Editing a minibinder against a bacterial DUF3168 domain-containing protein

The starting design is a 90-residue minibinder that meets its target, a bacterial DUF3168 domain-containing protein, with a strand, a loop and a helix. All structures and binding effects here are computed, not measured.

Target sequence: MNITKETMAQRQDYIKKMELKKQARLKAGLLSDKYPSVSGIVLQMTYYHNSENPLLMERTVNVFPSSYAYFLMECMIKTCEEGGFDLSRIIAKTIKQKKKVVRGEMACKGKIDNTARDHASIIYKINVKYGRRVK

Starting binder: QERKTYTLELYEYVSGNETTYYLRLSRGNETRTQSMRLFKNEDVSPYHFFLEFIQQNGFDPDDRLRLRYTYIDEELDEEEEEDEEFFLDN

Predicted starting complex, target first:
Amino acid sequence: MNITKETMAQRQDYIKKMELKKQARLKAGLLSDKYPSVSGIVLQMTYYHNSENPLLMERTVNVFPSSYAYFLMECMIKTCEEGGFDLSRIIAKTIKQKKKVVRGEMACKGKIDNTARDHASIIYKINVKYGRRVK
Amino acid sequence: QERKTYTLELYEYVSGNETTYYLRLSRGNETRTQSMRLFKNEDVSPYHFFLEFIQQNGFDPDDRLRLRYTYIDEELDEEEEEDEEFFLDN
Repeated sequence: MNITKETMAQRQDYIKKMELKKQARLKAGLLSDKYPSVSGIVLQMTYYHNSENPLLMERTVNVFPSSYAYFLMECMIKTCEEGGFDLSRIIAKTIKQKKKVVRGEMACKGKIDNTARDHASIIYKINVKYGRRVK
Repeated sequence: QERKTYTLELYEYVSGNETTYYLRLSRGNETRTQSMRLFKNEDVSPYHFFLEFIQQNGFDPDDRLRLRYTYIDEELDEEEEEDEEFFLDN
């Protein structure tokens, strides 16, 4: 299985990164606790390689009340360090303004070869579903 | 504390230069889903997004994960299935 081969090649780095990200998710808390008026969030992201602008991936992520309110999305490039796309601010603003749909564009915050290069971006659409107060 | 079982259904469908992943993480009546359509590119690794998905959706390290994997290659008319359980302990 392809998952096993990837794990064997990157095992040590993944273990350290997974533990750090686990703590960040725990600190963020649950969606239902942070945004009680929200019953769900759908993130639709289209990933591009900036230098040549080729389409790399399309991704749909569903965030449920019992999911963590953690919105730093991973970078898709293997060699990117400390990368990702942090949607936290736009999601918080969207909910404060009680908007249902927002769209935008964001560059990866990471580095390749210790250089902040314009290597990756996403175009995103965020749908927020509002519901009754969470019990 | 009582141990629970999460089921991850991972579908990998290959057609030409595109690979589609469907992920469903479930426990009881709760389901959580993610989909990805990856276009051919050697620089991209889908594994990070599988791990992100599992962690984002509240998988408890004390719980058991059942992996149900389906692989289909349209051009080779191949199908493969796998069912396995494990813990994510560190």

The binder's third strand pairs with the target's backbone at Leu56, Glu58 and Thr60. Its first helix lays Phe49 and Glu52 against target Arg59 and Glu74, then reaches target Arg25 and Tyr68 through Gln56. Each mutant is built on the best design so far, the template, and compared with it. Edits always refer to the binder.

If the binder takes on p.Leu38Asp, its engagement with the target will likely be severely impaired. Leu38, on the pairing strand, rests against target Met57, and with aspartate the complex cannot be modelled with confidence. Putting a charge against a greasy neighbour probably costs both hydrophobic contact and hydration.

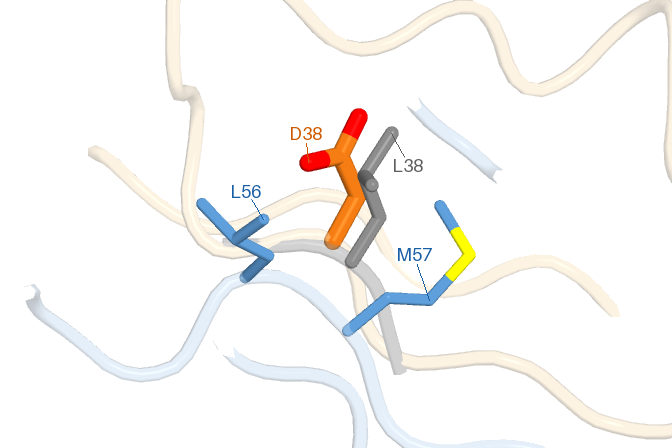
The p.Leu38Asp site, with the old side chain in gray, the new one in orange and target Leu56 and Met57 in blue. Throughout, dashed lines are the polar contacts of just the one model drawn; some don't hold up in repeat predictions, and the text doesn't count them.

Relative to the template, p.Gln34Gly makes a poorer predicted binder. On the same strand, Gln34 hydrogen-bonds to target Arg59 and leans on Val61, whereas glycine only grazes target Thr60 and Asn62. Binder Thr33 also loses a hydrogen bond to target Asn62. Glycine's flexibility may loosen the strand as well.

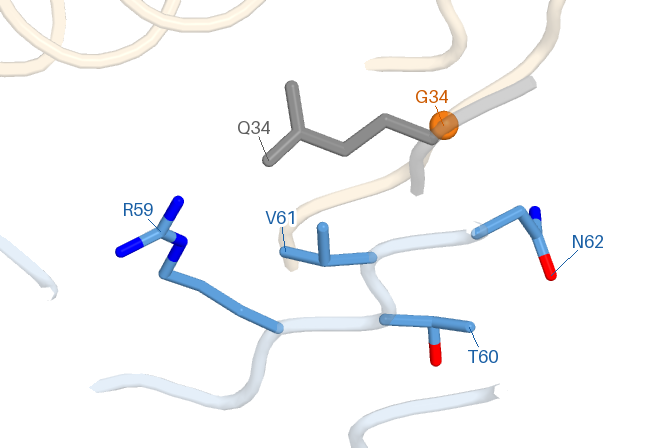
Position 34 with p.Gln34Gly, beside target Arg59, Thr60, Val61 and Asn62.

When introduced into this binder, p.Glu30Tyr is predicted to impair binding. Either side chain only brushes target Ser66, so the local contacts explain little. Farther off, binder Ser45 and His48 gain contact with target Met76 while Leu38 and Phe49 lose target Met57, hinting at a shifted fit.

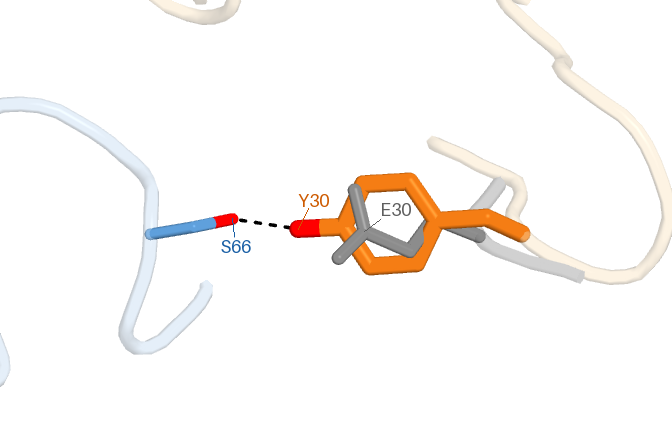
The p.Glu30Tyr edit near target Ser66.

The model suggests that p.Lys40Asn + p.Glu42Met + p.Glu85Leu hinders recognition of the target. In the loop, Met42 lacks the backbone hydrogen bond Glu42 makes to target Lys78. Asn40 just skims target Leu56, which binder Asn41 no longer holds, and position 85 stays out of contact. No single edit can be blamed.

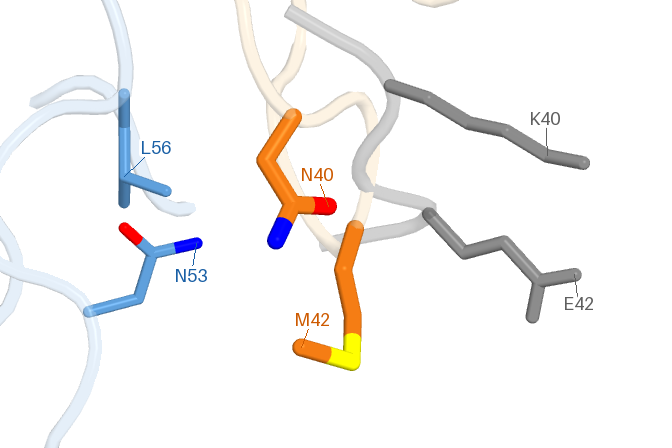
The p.Glu42Met and p.Lys40Asn edits, with target Asn53 and Leu56.

Variant p.Met36Tyr behaves in the calculations as a badly compromised binder. Met36 sits mid-strand against target Met57 and Arg59, and tyrosine yields no dependable complex. A rigid ring with a polar tip may not fit where a flexible chain does.

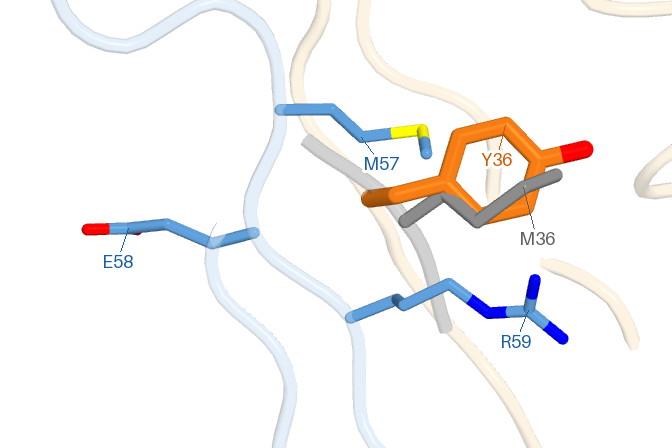
The p.Met36Tyr edit beside target Met57, Glu58 and Arg59.

The model estimates that p.Gln34Tyr + p.Gln56Trp + p.Leu67Tyr sharply diminishes binding. No trustworthy arrangement emerges. Gln34 normally bonds to target Arg59, and Gln56 to target Arg25 and the backbone of Tyr68 and Tyr70, while Leu67 has no lasting contact. Aromatic rings could crowd either polar site, but the effects cannot be separated.

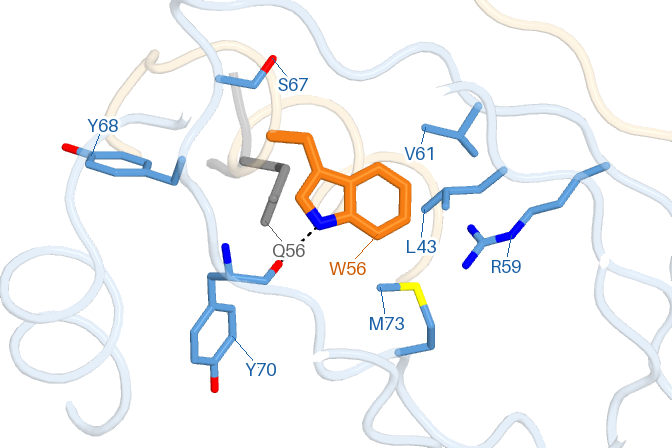
The p.Gln56Trp edit among target residues including Ser67, Tyr68, Tyr70 and Met73.

With p.Phe49Tyr + p.Glu52Asp + p.Gln56Asn in the helix, engagement will likely be preserved. Tyr49 keeps most of the ring's contacts and adds hydrogen bonds to the backbone of target Glu74 and Met76. Asp52 forms salt bridges with target Arg25 and Arg59 but drops the bond to Glu74's backbone. Asn56 holds target Arg25 and Tyr68 but releases Tyr70. Gains and losses may cancel, and the template stays.

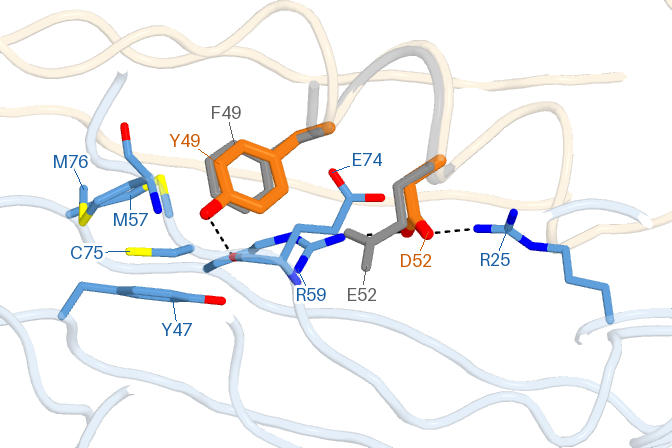
The p.Phe49Tyr and p.Glu52Asp edits, with target Arg25, Met57, Arg59, Glu74 and Met76.

Compared with the template, p.Glu52Asn gives a far poorer predicted binder. Glu52 forms a salt bridge with target Arg59 and hydrogen-bonds to the backbone of Glu74, despite that residue's like charge. Asparagine is shorter and neutral, and leaves the binder without a reliable placement, so pairing with the arginine seems to outweigh the repulsion.

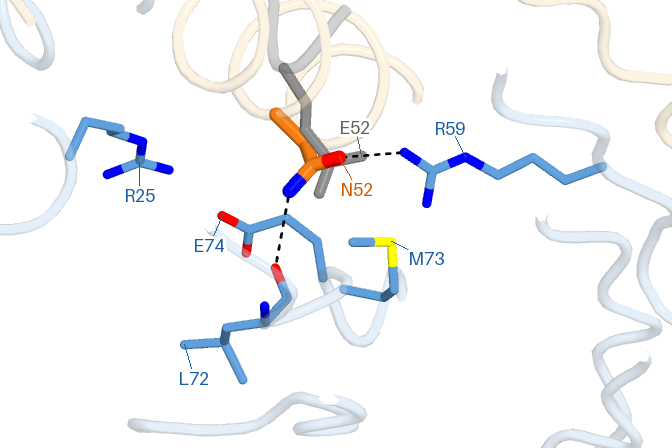
The p.Glu52Asn edit near target Arg25, Arg59 and Glu74.

Introducing p.Glu12Lys + p.Lys40Asn + p.Gln56Asn is expected to improve binding. Positions 12 and 40 make no steady contact before or after. The shorter Asn56 keeps its hydrogen bonds to target Arg25 and Tyr68 and gives up Tyr70. Meanwhile binder His48 reaches target Glu74 and Cys75, and binder Asp60 pairs with target Lys22. This mutant alone cannot say which edit helps, and all three enter the template.

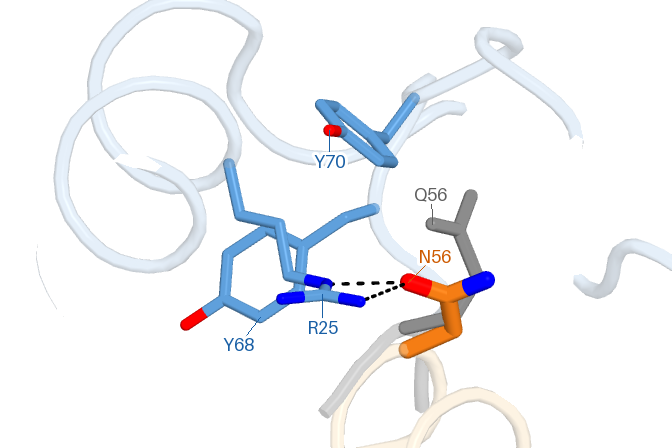
The p.Gln56Asn edit with target Arg25, Tyr68 and Tyr70.

Modelling suggests that p.Glu30Thr + p.Phe49Trp + p.Asn56Met greatly hinders recognition. The bound structure becomes uncertain. Glu30 is only marginally in contact, but tryptophan enlarges a ring already surrounded by target Met57, Arg59, Glu74 and Met76, and methionine lacks Asn56's hydrogen-bonding amide. Either change could be responsible.

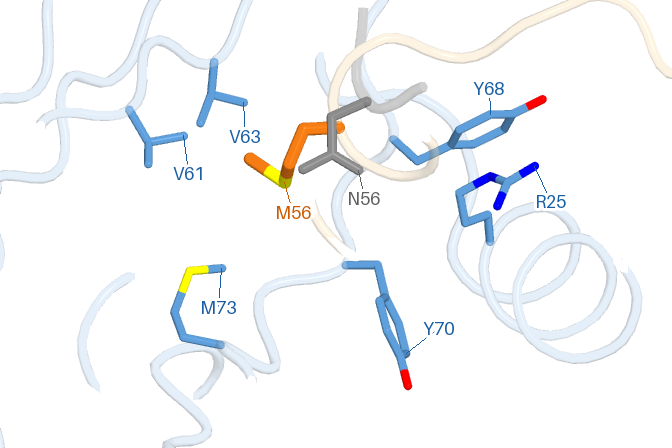
The p.Asn56Met edit among target residues including Arg25, Tyr68 and Tyr70.

Variant p.Glu52Asp, this time alone, is modelled as a compromised binder. Aspartate pairs with target Arg25 but loses Arg59 and the bond to Glu74's backbone, and binder His48 lets go of target Glu74 and Cys75. In the earlier triple mutant that matched its template, Asp52 still reached Arg59. Glutamate's extra length probably makes that bridge more dependable.

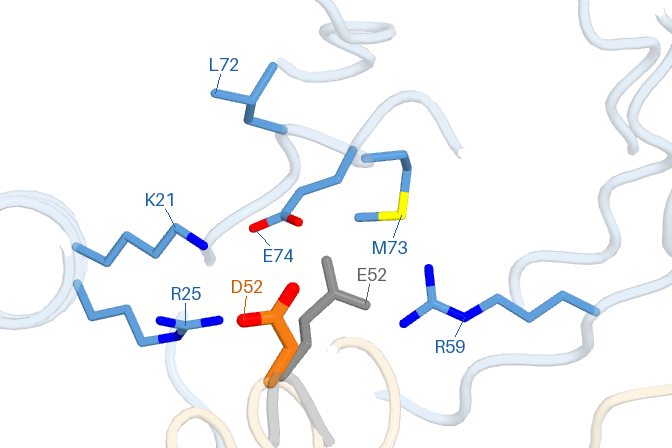
The p.Glu52Asp edit beside target Arg25, Arg59 and Glu74.

By the model's estimate, p.Arg32Ala leaves binding about unchanged. Early in the pairing strand, Arg32 lies against target Phe64 and hydrogen-bonds to Ser66. Alanine keeps only the Phe64 contact, and binder Asp60 loses target Lys22. The arginine's charge and hydrogen bond appear dispensable, though the template is unchanged.

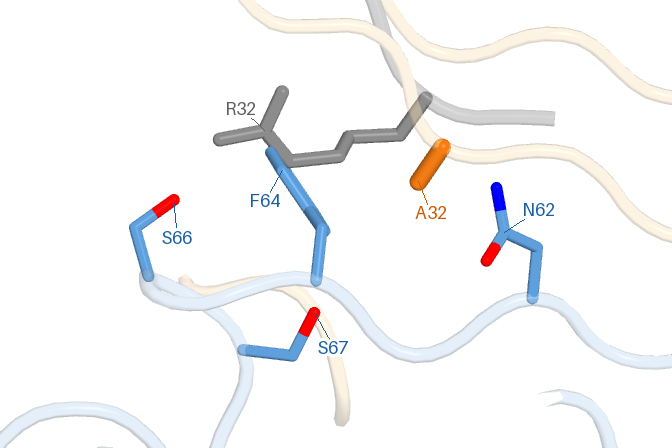
The p.Arg32Ala edit with target Asn62, Phe64, Ser66 and Ser67.

If the binder carries p.Met36Val, its engagement will likely be impaired. Valine still touches target Met57 and Arg59, but binder His48 and Asp60 lose their holds on target Glu74, Cys75 and Lys22. Taken with the tyrosine result, this suggests a space suited to a long, unbranched side chain.

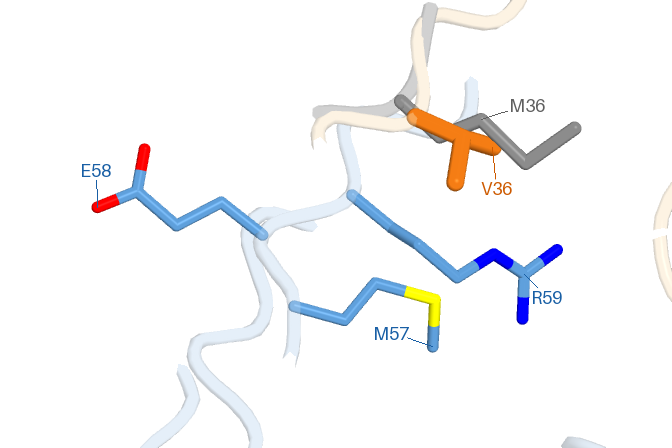
The p.Met36Val edit beside target Met57, Glu58 and Arg59.

Relative to the template, the reversion p.Asn56Gln makes a weaker predicted binder. Glutamine keeps target Arg25 and Tyr68 and regains a hydrogen bond to Tyr70's backbone, while binder Asp60 loses target Lys22. That bridge also vanishes harmlessly with p.Arg32Ala, so the contacts leave the result unexplained. Still, this isolates position 56 and supports asparagine as a contributor to the earlier gain.

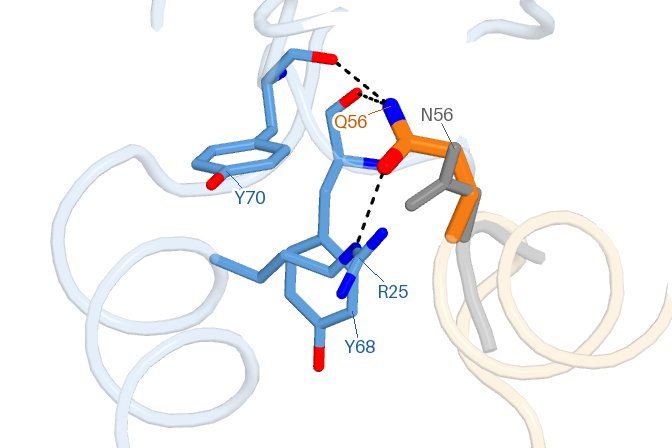
The p.Asn56Gln edit with target Arg25, Tyr68 and Tyr70.

When placed in this binder, p.Arg32Phe is predicted to improve binding. The ring lies against target Phe64 and Ser66, and binder Glu30 now supplies a hydrogen bond to Ser66 in the arginine's place. Since alanine only matches arginine, the gain plausibly comes from adding a broad nonpolar face beside Phe64. Phe32 joins the template.

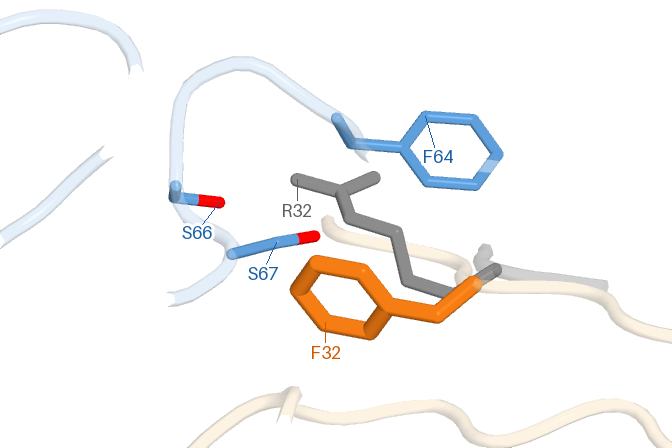
The p.Arg32Phe edit with target Phe64, Ser66 and Ser67.

The model suggests that p.Ser35Trp + p.Arg37His + p.Glu42Phe strongly hinders recognition. It finds no convincing complex. Ser35 and Arg37 pair through their backbones with target Thr60 and Glu58, while Glu42 by now has no steady contact. Losing Arg37's salt bridge to Glu58 and crowding the strand with tryptophan are both possible causes.

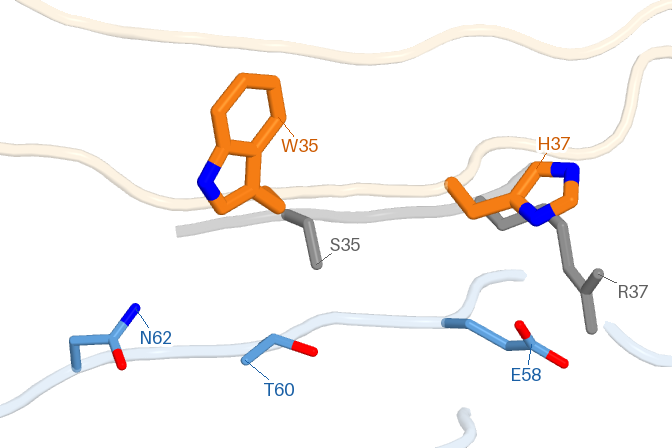
The p.Arg37His and p.Ser35Trp edits, with target Glu58, Thr60 and Asn62.

Variant p.Phe32Leu + p.Arg37Asn + p.Ser45Trp is predicted to be a heavily compromised binder. Its position on the target is unresolved. The edits remove the ring beside target Phe64, take away the charge facing Glu58, and add bulk to a loop residue that just grazes target Lys78. Both mutants that replace Arg37 fare badly, although neither isolates it.

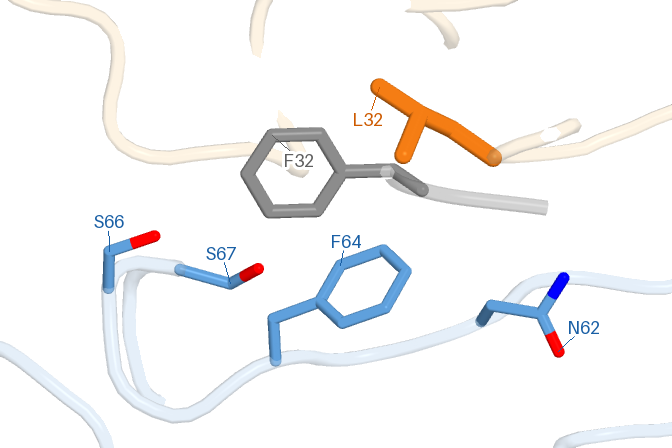
The p.Phe32Leu edit with target Asn62, Phe64, Ser66 and Ser67.

The model estimates that p.Phe49Tyr alone makes little difference to binding. Tyrosine keeps the contacts with target Met57, Arg59, Glu74 and Met76 and adds hydrogen bonds to the backbone from Glu74 to Met76. Binder Asp43 also bonds to target His49. The new bonds may merely repay the cost of taking a hydroxyl out of water, and Phe49 stays.

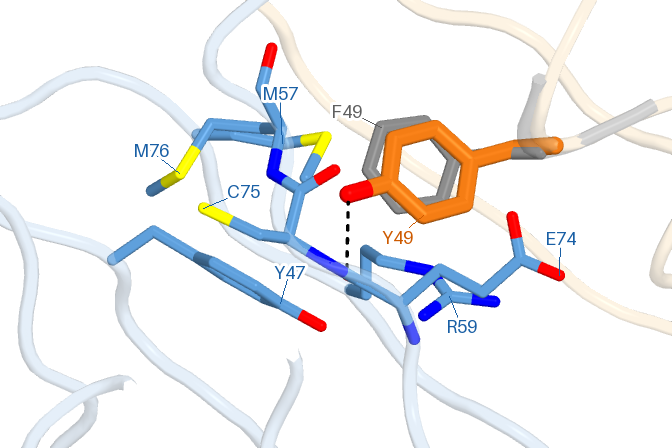
The p.Phe49Tyr edit with target Met57, Arg59, Glu74, Cys75 and Met76.

The best design overall is p.Glu12Lys + p.Arg32Phe + p.Lys40Asn + p.Gln56Asn. It has a confidently modelled interface and is predicted to bind far better than the start.

Final binder: QERKTYTLELYKYVSGNETTYYLRLSRGNETFTQSMRLFNNEDVSPYHFFLEFIQNNGFDPDDRLRLRYTYIDEELDEEEEEDEEFFLDN

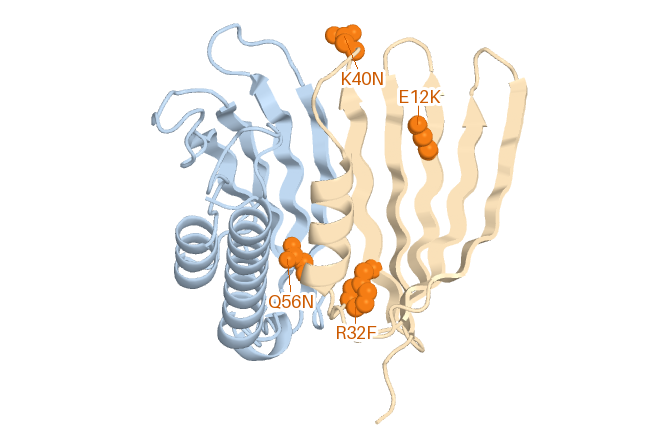
The whole final complex, with the target in pale blue, the binder in pale orange and the side chains that differ from the start as orange spheres.

For this target, the predictions favor a binder strand paired along target Leu56 to Asn62, with nonpolar side chains covering Met57: leucine at binder position 38 and flexible methionine at 36. They favor glutamine at 34 beside target Arg59 and phenylalanine at 32 against target Phe64. Arg37, facing target Glu58, looks worth keeping, though that evidence comes only from combined edits.

On the binder's helix, they favor phenylalanine or tyrosine at 49, glutamate at 52 to reach target Arg59, and asparagine at 56 for target Arg25 and Tyr68. They disfavor aspartate at 38, glycine at 34, tyrosine or valine at 36, tyrosine at 30, and a shorter or neutral residue at 52. Every mutant containing a new tryptophan is also predicted to bind much worse, always alongside other edits. Extra hydrogen bonds alone are a poor guide here, since Tyr49 and Gln56 both add them without a predicted gain.